# A Helical Minibinder Against a Bacterial NTF2-Family Protein

## The target and its site

The target is a bacterial protein of the nuclear transport factor 2 family, and the sequence shown may be one domain of it. The binder is a 65-residue minibinder built from short helices. Residues are numbered sequentially along each chain.

Target sequence: MNRYFAALDQKQFDETTMAGVFVPEGRIRRPNDAVTVGPKEIGESHARSLGRFRATQHLTSGFIVTVAGDHTSATFRANLVAIHMWAEGHGDPSVHPNDNDFAAGGVLTGRVVRTDAGWRIAEIAMKPAWRTGVGFQEMLQSRSQSQRPGCVTAGTNRTAGPGSGSRRSPSSRPGSPPTRRRR

Starting binder sequence: SINLTEEELRILAEFVREEAEKLGMTYEEFLESPDFYDFLDYQGLEPESKEEYKELKERLKKLRQ

Predicted complex (target, then binder):
Amino acid sequence: MNRYFAALDQKQFDETTMAGVFVPEGRIRRPNDAVTVGPKEIGESHARSLGRFRATQHLTSGFIVTVAGDHTSATFRANLVAIHMWAEGHGDPSVHPNDNDFAAGGVLTGRVVRTDAGWRIAEIAMKPAWRTGVGFQEMLQSRSQSQRPGCVTAGTNRTAGPGSGSRRSPSSRPGSPPTRRRR
Amino acid sequence: SINLTEEELRILAEFVREEAEKLGMTYEEFLESPDFYDFLDYQGLEPESKEEYKELKERLKKLRQ
């Protein structure tokens, strides 16, 4: 359901908003099988995670929905592409803010159940396929190679560098879909 | 597979320590939390398997200075 991603992109992480999307025992599952359970915990997890981005955009397509025979539940899969713009002080501050971003893509899967208030997510997970853009190793290579005159000073080191305050990659998508560079 | 040099791993440990502090967690609490997975994922360091995740976590525990 697109209400979930709209809430994430609008940074609406409160328990009431999440309870309008998930059932009380709804879960986000990560590829390592770590789970976050329930609207309150899910909202708090996203608040911790998405604070690193000044903007996100989750784009879904290619939904395939399989409704159970009793019409009380359904499974789904979709493509997900999420764009993340790192906030000031995050990612690689040596690049222009509009270049300080990354995109991740993969397959979103999940299960929804019917409730008196409509359909709600019972479980959602992401299986990553690709990632491009600014991450930890890209930032370090930029710093160590001094790729732009005036962008990296001789006094900058890895503890005082652009990402030193905090580098957080919160889930901007359900199940914190893993992003793996495929090479 | 996670292709971090020993120097990169030491720098990563510093970032992990800073992140845990900002979240009000100990280093060990953060490494055992779902927040650690999310952190790695957004940094482009997401492990390919549970085995790689466990190995990275153990390497970071050894660098707890």

The site on the target is rich in positive charge, with Arg30, Arg48, Arg52, Arg131 and Arg143 spread across it. Between and beside these lie greasy side chains: Phe53, Trp86, Phe102, Phe136, Met139 and Leu140. A strand and loop running from Arg30 to Thr36 forms one edge, with Pro31, Asn32 and Asp33 exposed.

In the starting design, helix 1 of the binder lays Ile11, Leu12 and Phe15 against target Phe136 and its neighbors, while Glu19 pairs with Arg52. Helix 3 faces Arg30, Arg48 and Phe53. The structures and the outcomes below are all computed; no experiment has tested any of them.

Each design edits the working design, meaning the best one so far. An edit is carried forward only if the new design is predicted to bind better.

## Helix 3 opposite Arg30

The first design makes one edit, Asp38 to Leu. Asp38 sits in helix 3 of the binder, where it packs against target Arg30 and forms a salt bridge with it. Judged against the starting design, the Leu38 variant's predicted hold on the target is looser, and the starting design remains the working design. Leu38 still packs on Arg30, but the salt bridge is gone. The pose shifts, and the binder's Pro34 loses its contacts with Arg30 and Ala34. The likely reason is that leucine has no charge to offer an arginine.

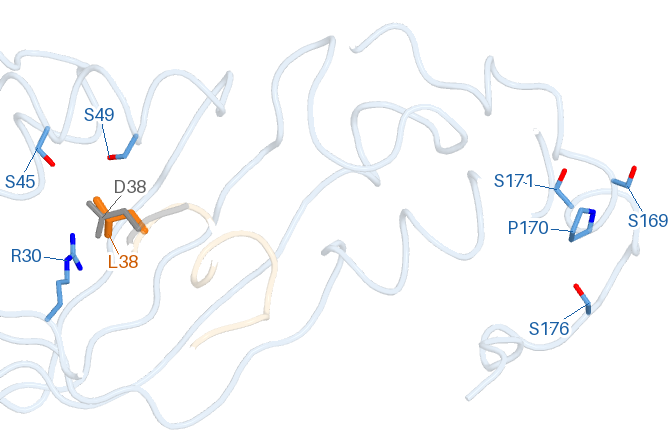
Close-up of Asp38 to Leu, with the old side chain gray, the new one orange and target residues, including Arg30, Ser45 and Ser49, blue. Throughout, dashed lines are the polar contacts of just the one model drawn; the text goes by what most predictions agree on, which may be fewer bonds.

The next design edits the neighboring position, Tyr37 to Glu. Tyr37 lies against target Arg30, Pro31 and Asn32, with no hydrogen bond from its side chain. The edit renders the binder more potent at binding the target, according to the prediction, and Glu37 joins the working design. Glu37 packs on Arg30, Asn32 and Ala34, and hydrogen-bonds to both the side chain and the backbone of Asn32. The pose shifts here too: Glu46 now rests on Pro31, and the backbones of Pro47 and Lys50 hydrogen-bond to Asn32. A polar, negatively charged side chain probably suits this spot because asparagine and arginine are its nearest partners.

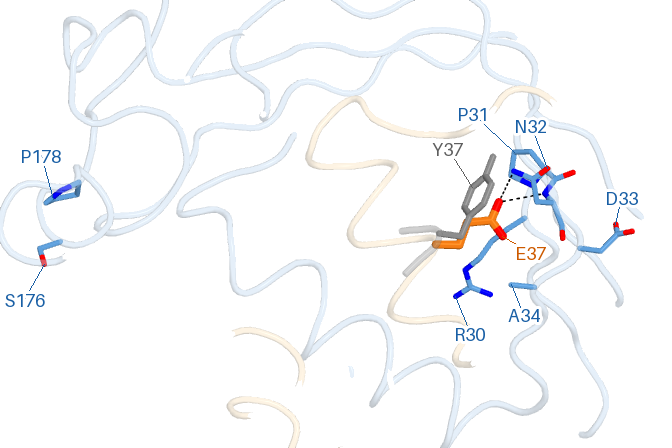
Close-up of Tyr37 to Glu, with target residues Arg30, Pro31, Asn32, Asp33 and Ala34.

## The N-terminal loop, position 42 and the start of helix 4

Two edits come together in the following design: Leu4 to Tyr and Lys50 to Arg. Leu4, in the loop before helix 1, packs on target Phe136 and Gln137. Lys50, at the start of helix 4, packs on Asp33, forms a salt bridge with it, and hydrogen-bonds to Asn32 through its backbone. Carrying both edits, the binder is expected to attach to the target far less firmly, so neither is kept. Arg50 reproduces every contact of Lys50, whereas Tyr4 finds no steady place on the target. The pose moves as well: Glu14 and Phe15 pick up contacts with Arg143, while Leu45 loses Gln137 and Glu46 loses Pro31. The contacts point toward position 4, where a bulkier, more polar side chain may fit poorly, but the two edits were never separated.

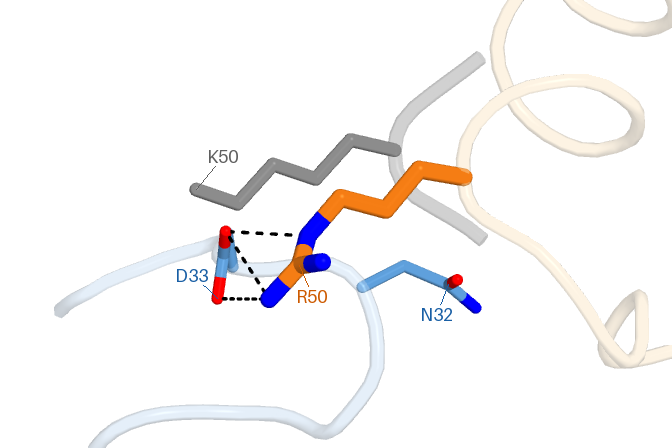
Close-up of Lys50 to Arg, with target residues Asn32 and Asp33.

Another pair follows: Tyr42 to His and Lys50 to Pro. Tyr42, in helix 3, packs on target Ser49, Leu50, Phe53 and Phe102, and its backbone hydrogen-bonds to Arg131. Lys50 has the contacts just described. For this variant, the predicted binding affinity improves, and both edits enter the working design. His42 keeps Ser49, Phe53, Phe102 and the backbone bond to Arg131, gives up Leu50, and gains a hydrogen bond to Arg52. Pro50 merely packs on Asn32, having lost the salt bridge and the backbone bond. Nearby, Met25 reaches Arg48, Asp35 hydrogen-bonds to Ser45 and Phe39 packs on Arg52, while Pro34 loses Ala34. The new bond to Arg52 may contribute, since histidine pairs polarity with an aromatic ring, but the gain belongs to the two edits jointly.

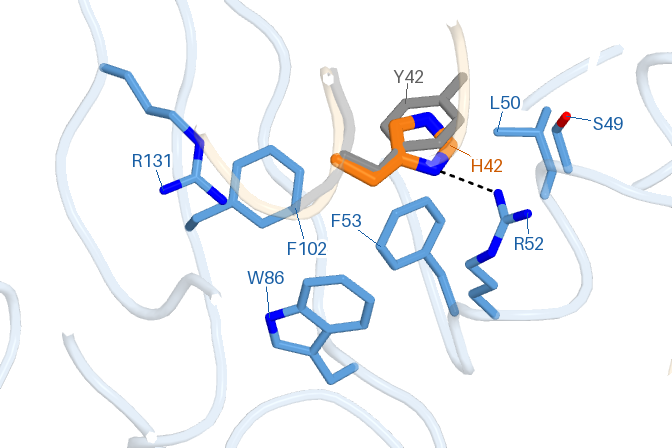
Close-up of Tyr42 to His, with target residues Ser49, Leu50, Arg52, Phe53, Phe102 and Arg131.

## The far end of helix 3

Here the edits are Asp41 to Tyr and Gln43 to Ile. Asp41 does little more than graze target Arg131. Gln43 hydrogen-bonds to the backbone of Phe136 twice over, through its own backbone and through its side chain. The model suggests that the pair leaves affinity for the target higher than before, and both edits are carried forward. Tyr41 now packs on Pro128. Ile43 keeps the backbone-to-backbone bond and packs on Trp86, Phe136 and Met139. Glu14 forms a salt bridge with Arg143, and Phe15 adds Leu140 and Arg143, although Ile11 loses Phe136 and Asp35 no longer packs on Arg48. A greasy side chain at position 43 plausibly suits its greasy surroundings, though the edits share the credit.

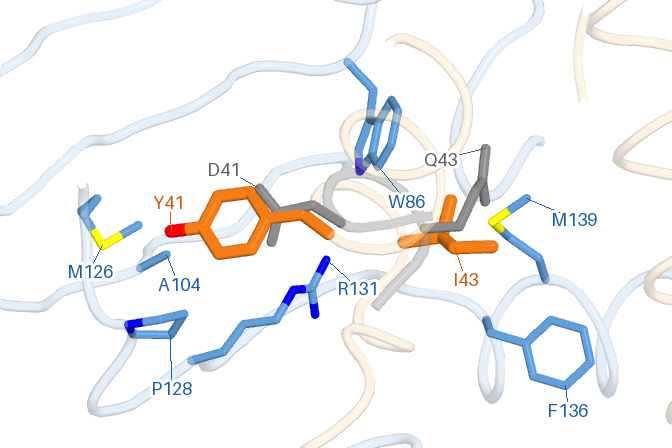
Close-up of Gln43 to Ile and Asp41 to Tyr, with target residues Trp86, Pro128, Arg131, Phe136 and Met139.

The next design returns to position 42 with His42 to Asp. His42 touches Ser49, Phe53 and Phe102 and hydrogen-bonds to Arg52, with its backbone bonded to Arg131. Judged against the working design, the Asp42 variant's predicted hold on the target is neither firmer nor looser, so His42 stays. Asp42 forms a salt bridge with Arg52 and keeps the two phenylalanines and the backbone bond, but not Ser49. As the pose shifts, Asp35 packs on Arg48 again, while hydrogen bonds from Pro34 to Arg30, Asp35 to Ser45 and Asp38 to Ser49 disappear. The charge pairing with Arg52 may simply be offset by these losses.

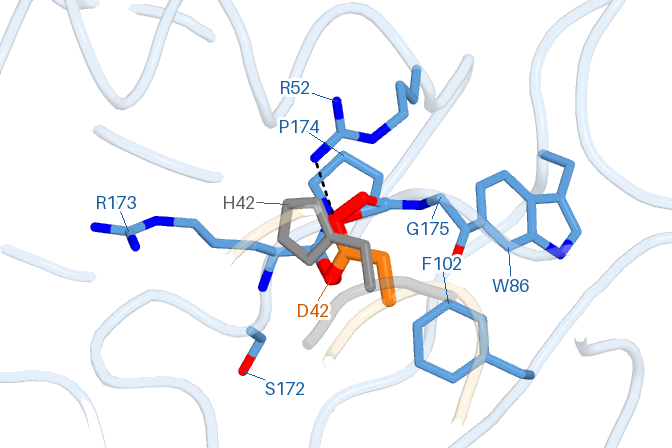
Close-up of His42 to Asp, with target residues Arg52, Trp86 and Phe102.

## Glutamates on helices 1 and 3

Two glutamates change together: Glu19 to Arg and Glu37 to Leu. Glu19, on helix 1, packs on target Arg52 and forms a salt bridge with it. Glu37 packs on Arg30, Asn32 and Ala34 and hydrogen-bonds to the backbones of Asn32 and Ala34. The two edits render the binder much less potent at binding the target, by the model's estimate, and the working design is unchanged. Arg19 sits close to Arg52, like charge against like, though it hydrogen-bonds to the backbone of Arg48. Leu37 retains only Arg30. The pose shifts, Phe15 loses Leu140, and Lys22 loses both its hydrogen bond to the backbone of Gly89 and its packing on His90. Lost charge pairing and polar contacts probably both matter, in shares that cannot be assigned.

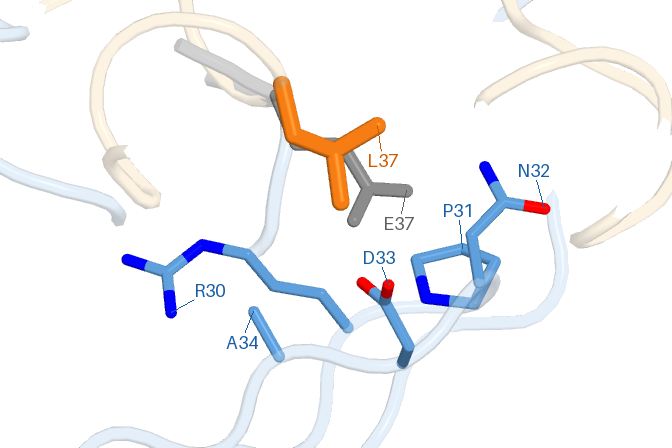
Close-up of Glu37 to Leu, with target residues Arg30, Pro31, Asn32, Asp33 and Ala34.

## Helix 3 from position 37 to position 43

A single edit comes next, Tyr41 to Met. Tyr41 packs on target Pro128 and makes no other contact. Carrying Met41, the binder is predicted to attach to the target with equal firmness, and Tyr41 is retained. Met41 leaves Pro128 and packs on Arg30 and Pro31 instead, while Pro34 loses its packing on Arg30. One modest set of contacts seems to replace another.

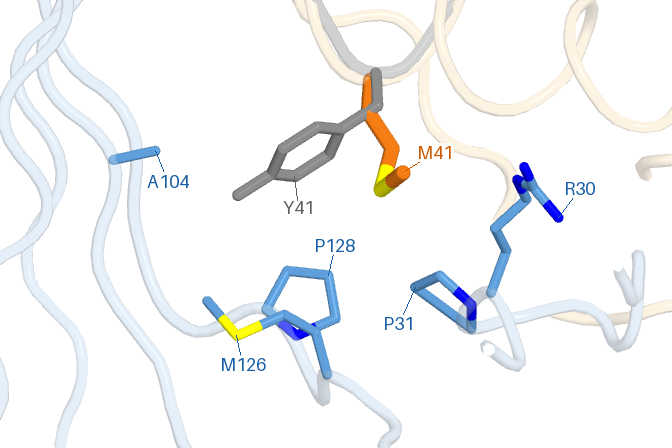
Close-up of Tyr41 to Met, with target residues Arg30, Pro31 and Pro128.

The following design combines Glu37 to Tyr with Asp38 to Phe. Glu37 holds Arg30, Asn32 and Ala34 as before. Asp38 packs on Arg30 and Ser49, with a salt bridge to the first and a hydrogen bond to the second. For this variant, the predicted binding affinity declines, and neither edit is kept. Tyr37 packs on Pro31 and Asn32, and Phe38 on Arg30 and Ser49, with no polar bond from either side chain. Asp35 gains packing on Arg48, but Leu4 loses Phe136 and Pro34 loses Arg30 entirely. Two aromatic rings have replaced two negative charges beside an arginine, which is a likely cause, though the edits are not separated.

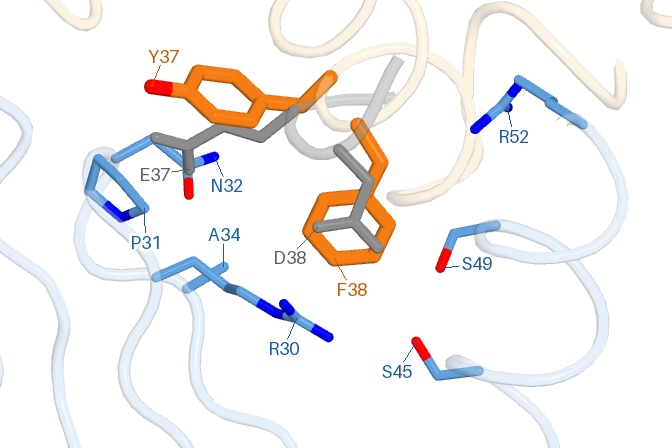
Close-up of Asp38 to Phe and Glu37 to Tyr, with target residues Arg30, Pro31, Asn32, Ala34 and Ser49.

Position 42 is edited again, His42 to Met. His42 still offers its ring to Ser49, Phe53 and Phe102 and its hydrogen bond to Arg52. The model suggests that Met42 leaves affinity for the target lower than before, and His42 remains. Met42 packs on Arg52, Phe53 and Phe102 and preserves the backbone bond to Arg131, but the side-chain hydrogen bond is missing. Asp35 gains Arg48, while Phe15 loses Leu140, Glu19 its packing on Arg52, and Lys22 its bond to the backbone of Gly89. Methionine's weak polarity may be the problem, since packing on both phenylalanines survives.

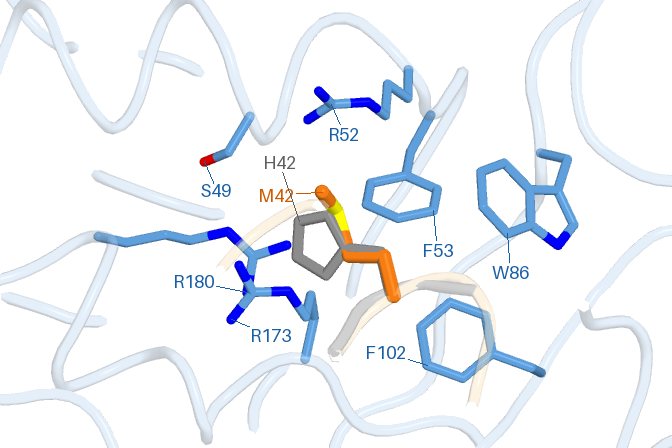
Close-up of His42 to Met, with target residues Ser49, Arg52, Phe53 and Phe102.

Then come Glu37 to Tyr and Ile43 to Leu. Glu37 has its packing and its two backbone-directed hydrogen bonds, and Ile43 lies against Trp86, Phe136 and Met139. Judged against the working design, this variant's predicted hold on the target is looser, and both positions stay as they were. Tyr37 packs on Arg30, Pro31 and Asn32 without hydrogen bonds. Leu43 keeps its backbone bond to Phe136 but packs only on Met139. Asp35 gains Arg48 and loses Ser45, Phe15 loses Leu140, and Pro34 loses its backbone bond to Arg30. Both positions give up contacts, so the decline cannot be pinned on one.

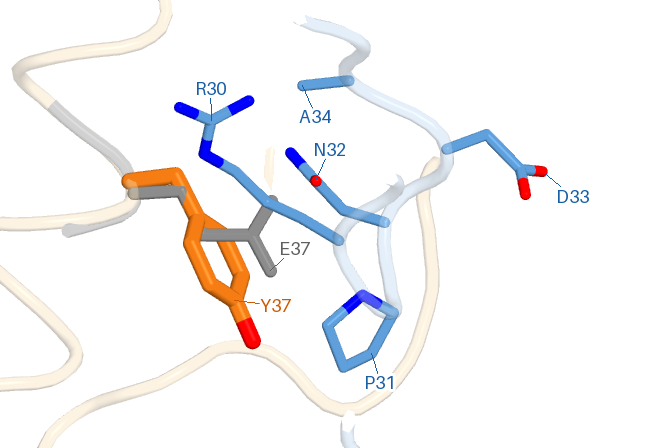
Close-up of Glu37 to Tyr, with target residues Arg30, Pro31, Asn32, Asp33 and Ala34.

## Position 8 on helix 1, with position 42

This design joins Glu8 to Phe with His42 to Ser. Glu8, on helix 1, packs on target Leu140, and His42 has the contacts already described. The paired edits render the binder far less potent at binding the target, the model predicts, and both are set aside. The modelled complex is too uncertain to say what Phe8 or Ser42 touches, so the contacts offer no explanation.

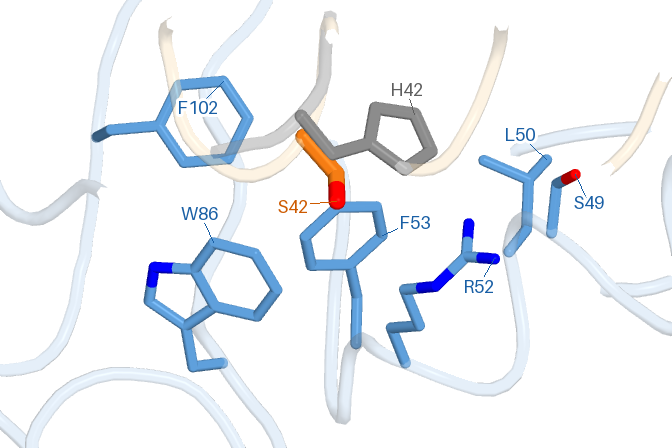
Close-up of His42 to Ser, the variant laid onto the earlier design's pose, with target residues Ser49, Arg52, Phe53 and Phe102.

## The loop after helix 3

The edit here is Glu46 to Phe. Glu46 packs on target Pro31 and hydrogen-bonds to Asn32. Carrying Phe46, the binder is expected to attach to the target less firmly, and Glu46 is kept. Phe46 packs on Pro31 and Pro128 but loses the hydrogen bond. Glu37 now bonds to the side chain of Asn32 and Asp35 packs on Arg48, yet Leu4 loses Phe136 and Pro34 its backbone bond to Arg30. Extra greasy contact apparently does not repay the lost polar one.

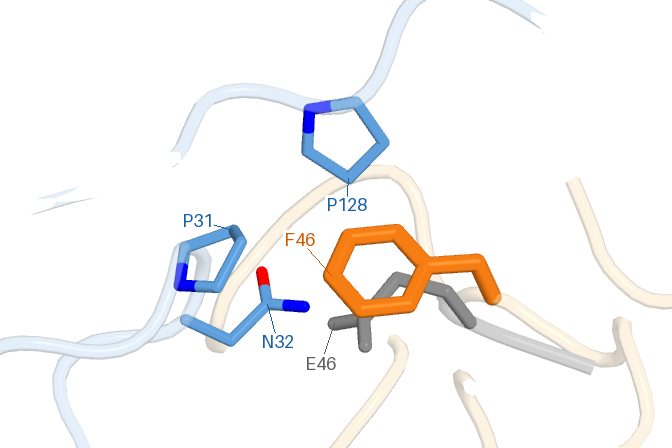
Close-up of Glu46 to Phe, with target residues Pro31, Asn32 and Pro128.

One residue along, the edit is Pro47 to Asp. Pro47 hydrogen-bonds to Asn32 through its backbone. For the Asp47 variant, the predicted binding affinity declines, and Pro47 stays. Asp47 only brushes Asn32. The pose shifts: Asp35 gains Arg48 and Glu37 bonds to the side chain of Asn32, but Leu4 loses Phe136, Pro34 its bond to Arg30 and Asp35 its bond to Ser45. Proline's stiffness may help hold the loop in place.

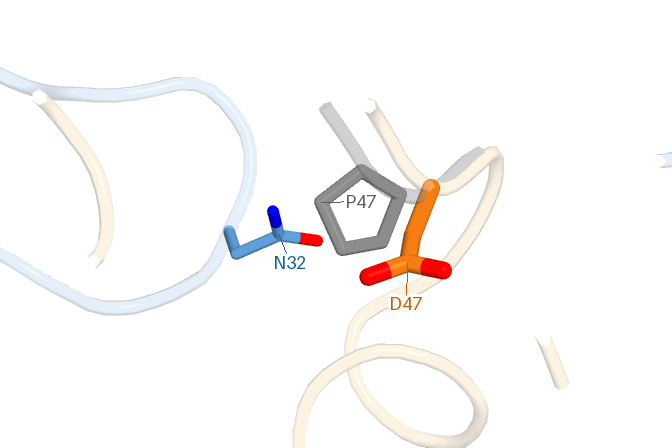
Close-up of Pro47 to Asp, with target residue Asn32.

A further pair is Asp38 to Trp and Glu46 to Pro. Asp38 pairs with Arg30 and hydrogen-bonds to Ser49, and Glu46 serves Pro31 and Asn32. The model suggests that these edits leave affinity for the target lower than before, and neither is adopted. Trp38 packs on Arg30 and Ser49 and hydrogen-bonds to Ser45, while Pro46 has no steady contact. Glu37 forms a salt bridge with Arg30 and Asp35 packs on Arg48, but Leu4 loses Phe136 and Pro34 loses Arg30. Each edit removes a negative charge, a plausible shared cause.

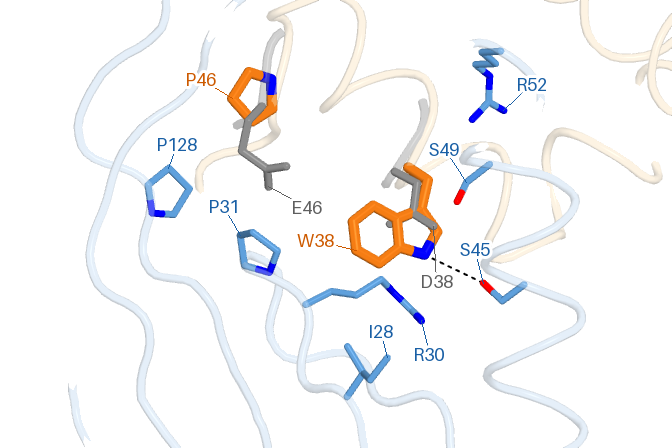
Close-up of Asp38 to Trp and Glu46 to Pro, with target residues Arg30, Pro31, Ser45, Ser49 and Pro128.

## The complete interface

The best design overall is the one carrying Tyr37 to Glu, Asp41 to Tyr, Tyr42 to His, Gln43 to Ile and Lys50 to Pro. Its predicted affinity is far higher than that of the starting design, and its modelled interface is confident.

Final binder sequence: SINLTEEELRILAEFVREEAEKLGMTYEEFLESPDFEDFLYHIGLEPESPEEYKELKERLKKLRQ

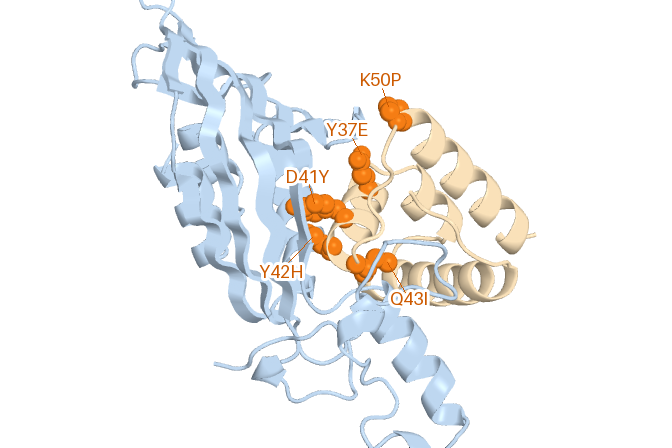
The whole final complex, target pale blue and binder pale orange, with the side chains that differ from the starting design shown as orange spheres.

## What this target wants from a binder

The predictions favor negative charge opposite the target's arginines. Position 38 is the clearest case: aspartate pairs with Arg30, leucine alone is predicted to weaken binding, and phenylalanine and tryptophan fare no better within pairs. At position 37, glutamate beats tyrosine when tested alone, and the pairs that bring in leucine or tyrosine also decline. Glu19 opposite Arg52 fits the same picture, though its only test came alongside another edit.

Position 42 wants a side chain that can engage Arg52 while resting on Phe53 and Phe102. Histidine and aspartate are predicted to serve equally, and methionine less well; serine was tried only in a pair that failed badly in the model. Position 43 appears to want a greasy side chain against Trp86, Phe136 and Met139. Isoleucine is the one to keep, with leucine's poorer showing clouded by its partner edit.

In the loop, Glu46 and Pro47 both serve the edge around Asn32, and single edits at either are predicted to cost affinity. Position 41 is more forgiving, accepting tyrosine or methionine. Position 50 remains unresolved, because it changed only in company. Leu4 is best left alone until tyrosine's effect there is isolated.

What to avoid, then, is trading a polar or charged contact near Arg30, Asn32 or Arg52 for greasy bulk. The predictions favor keeping grease for the patch around Trp86, Phe136 and Met139.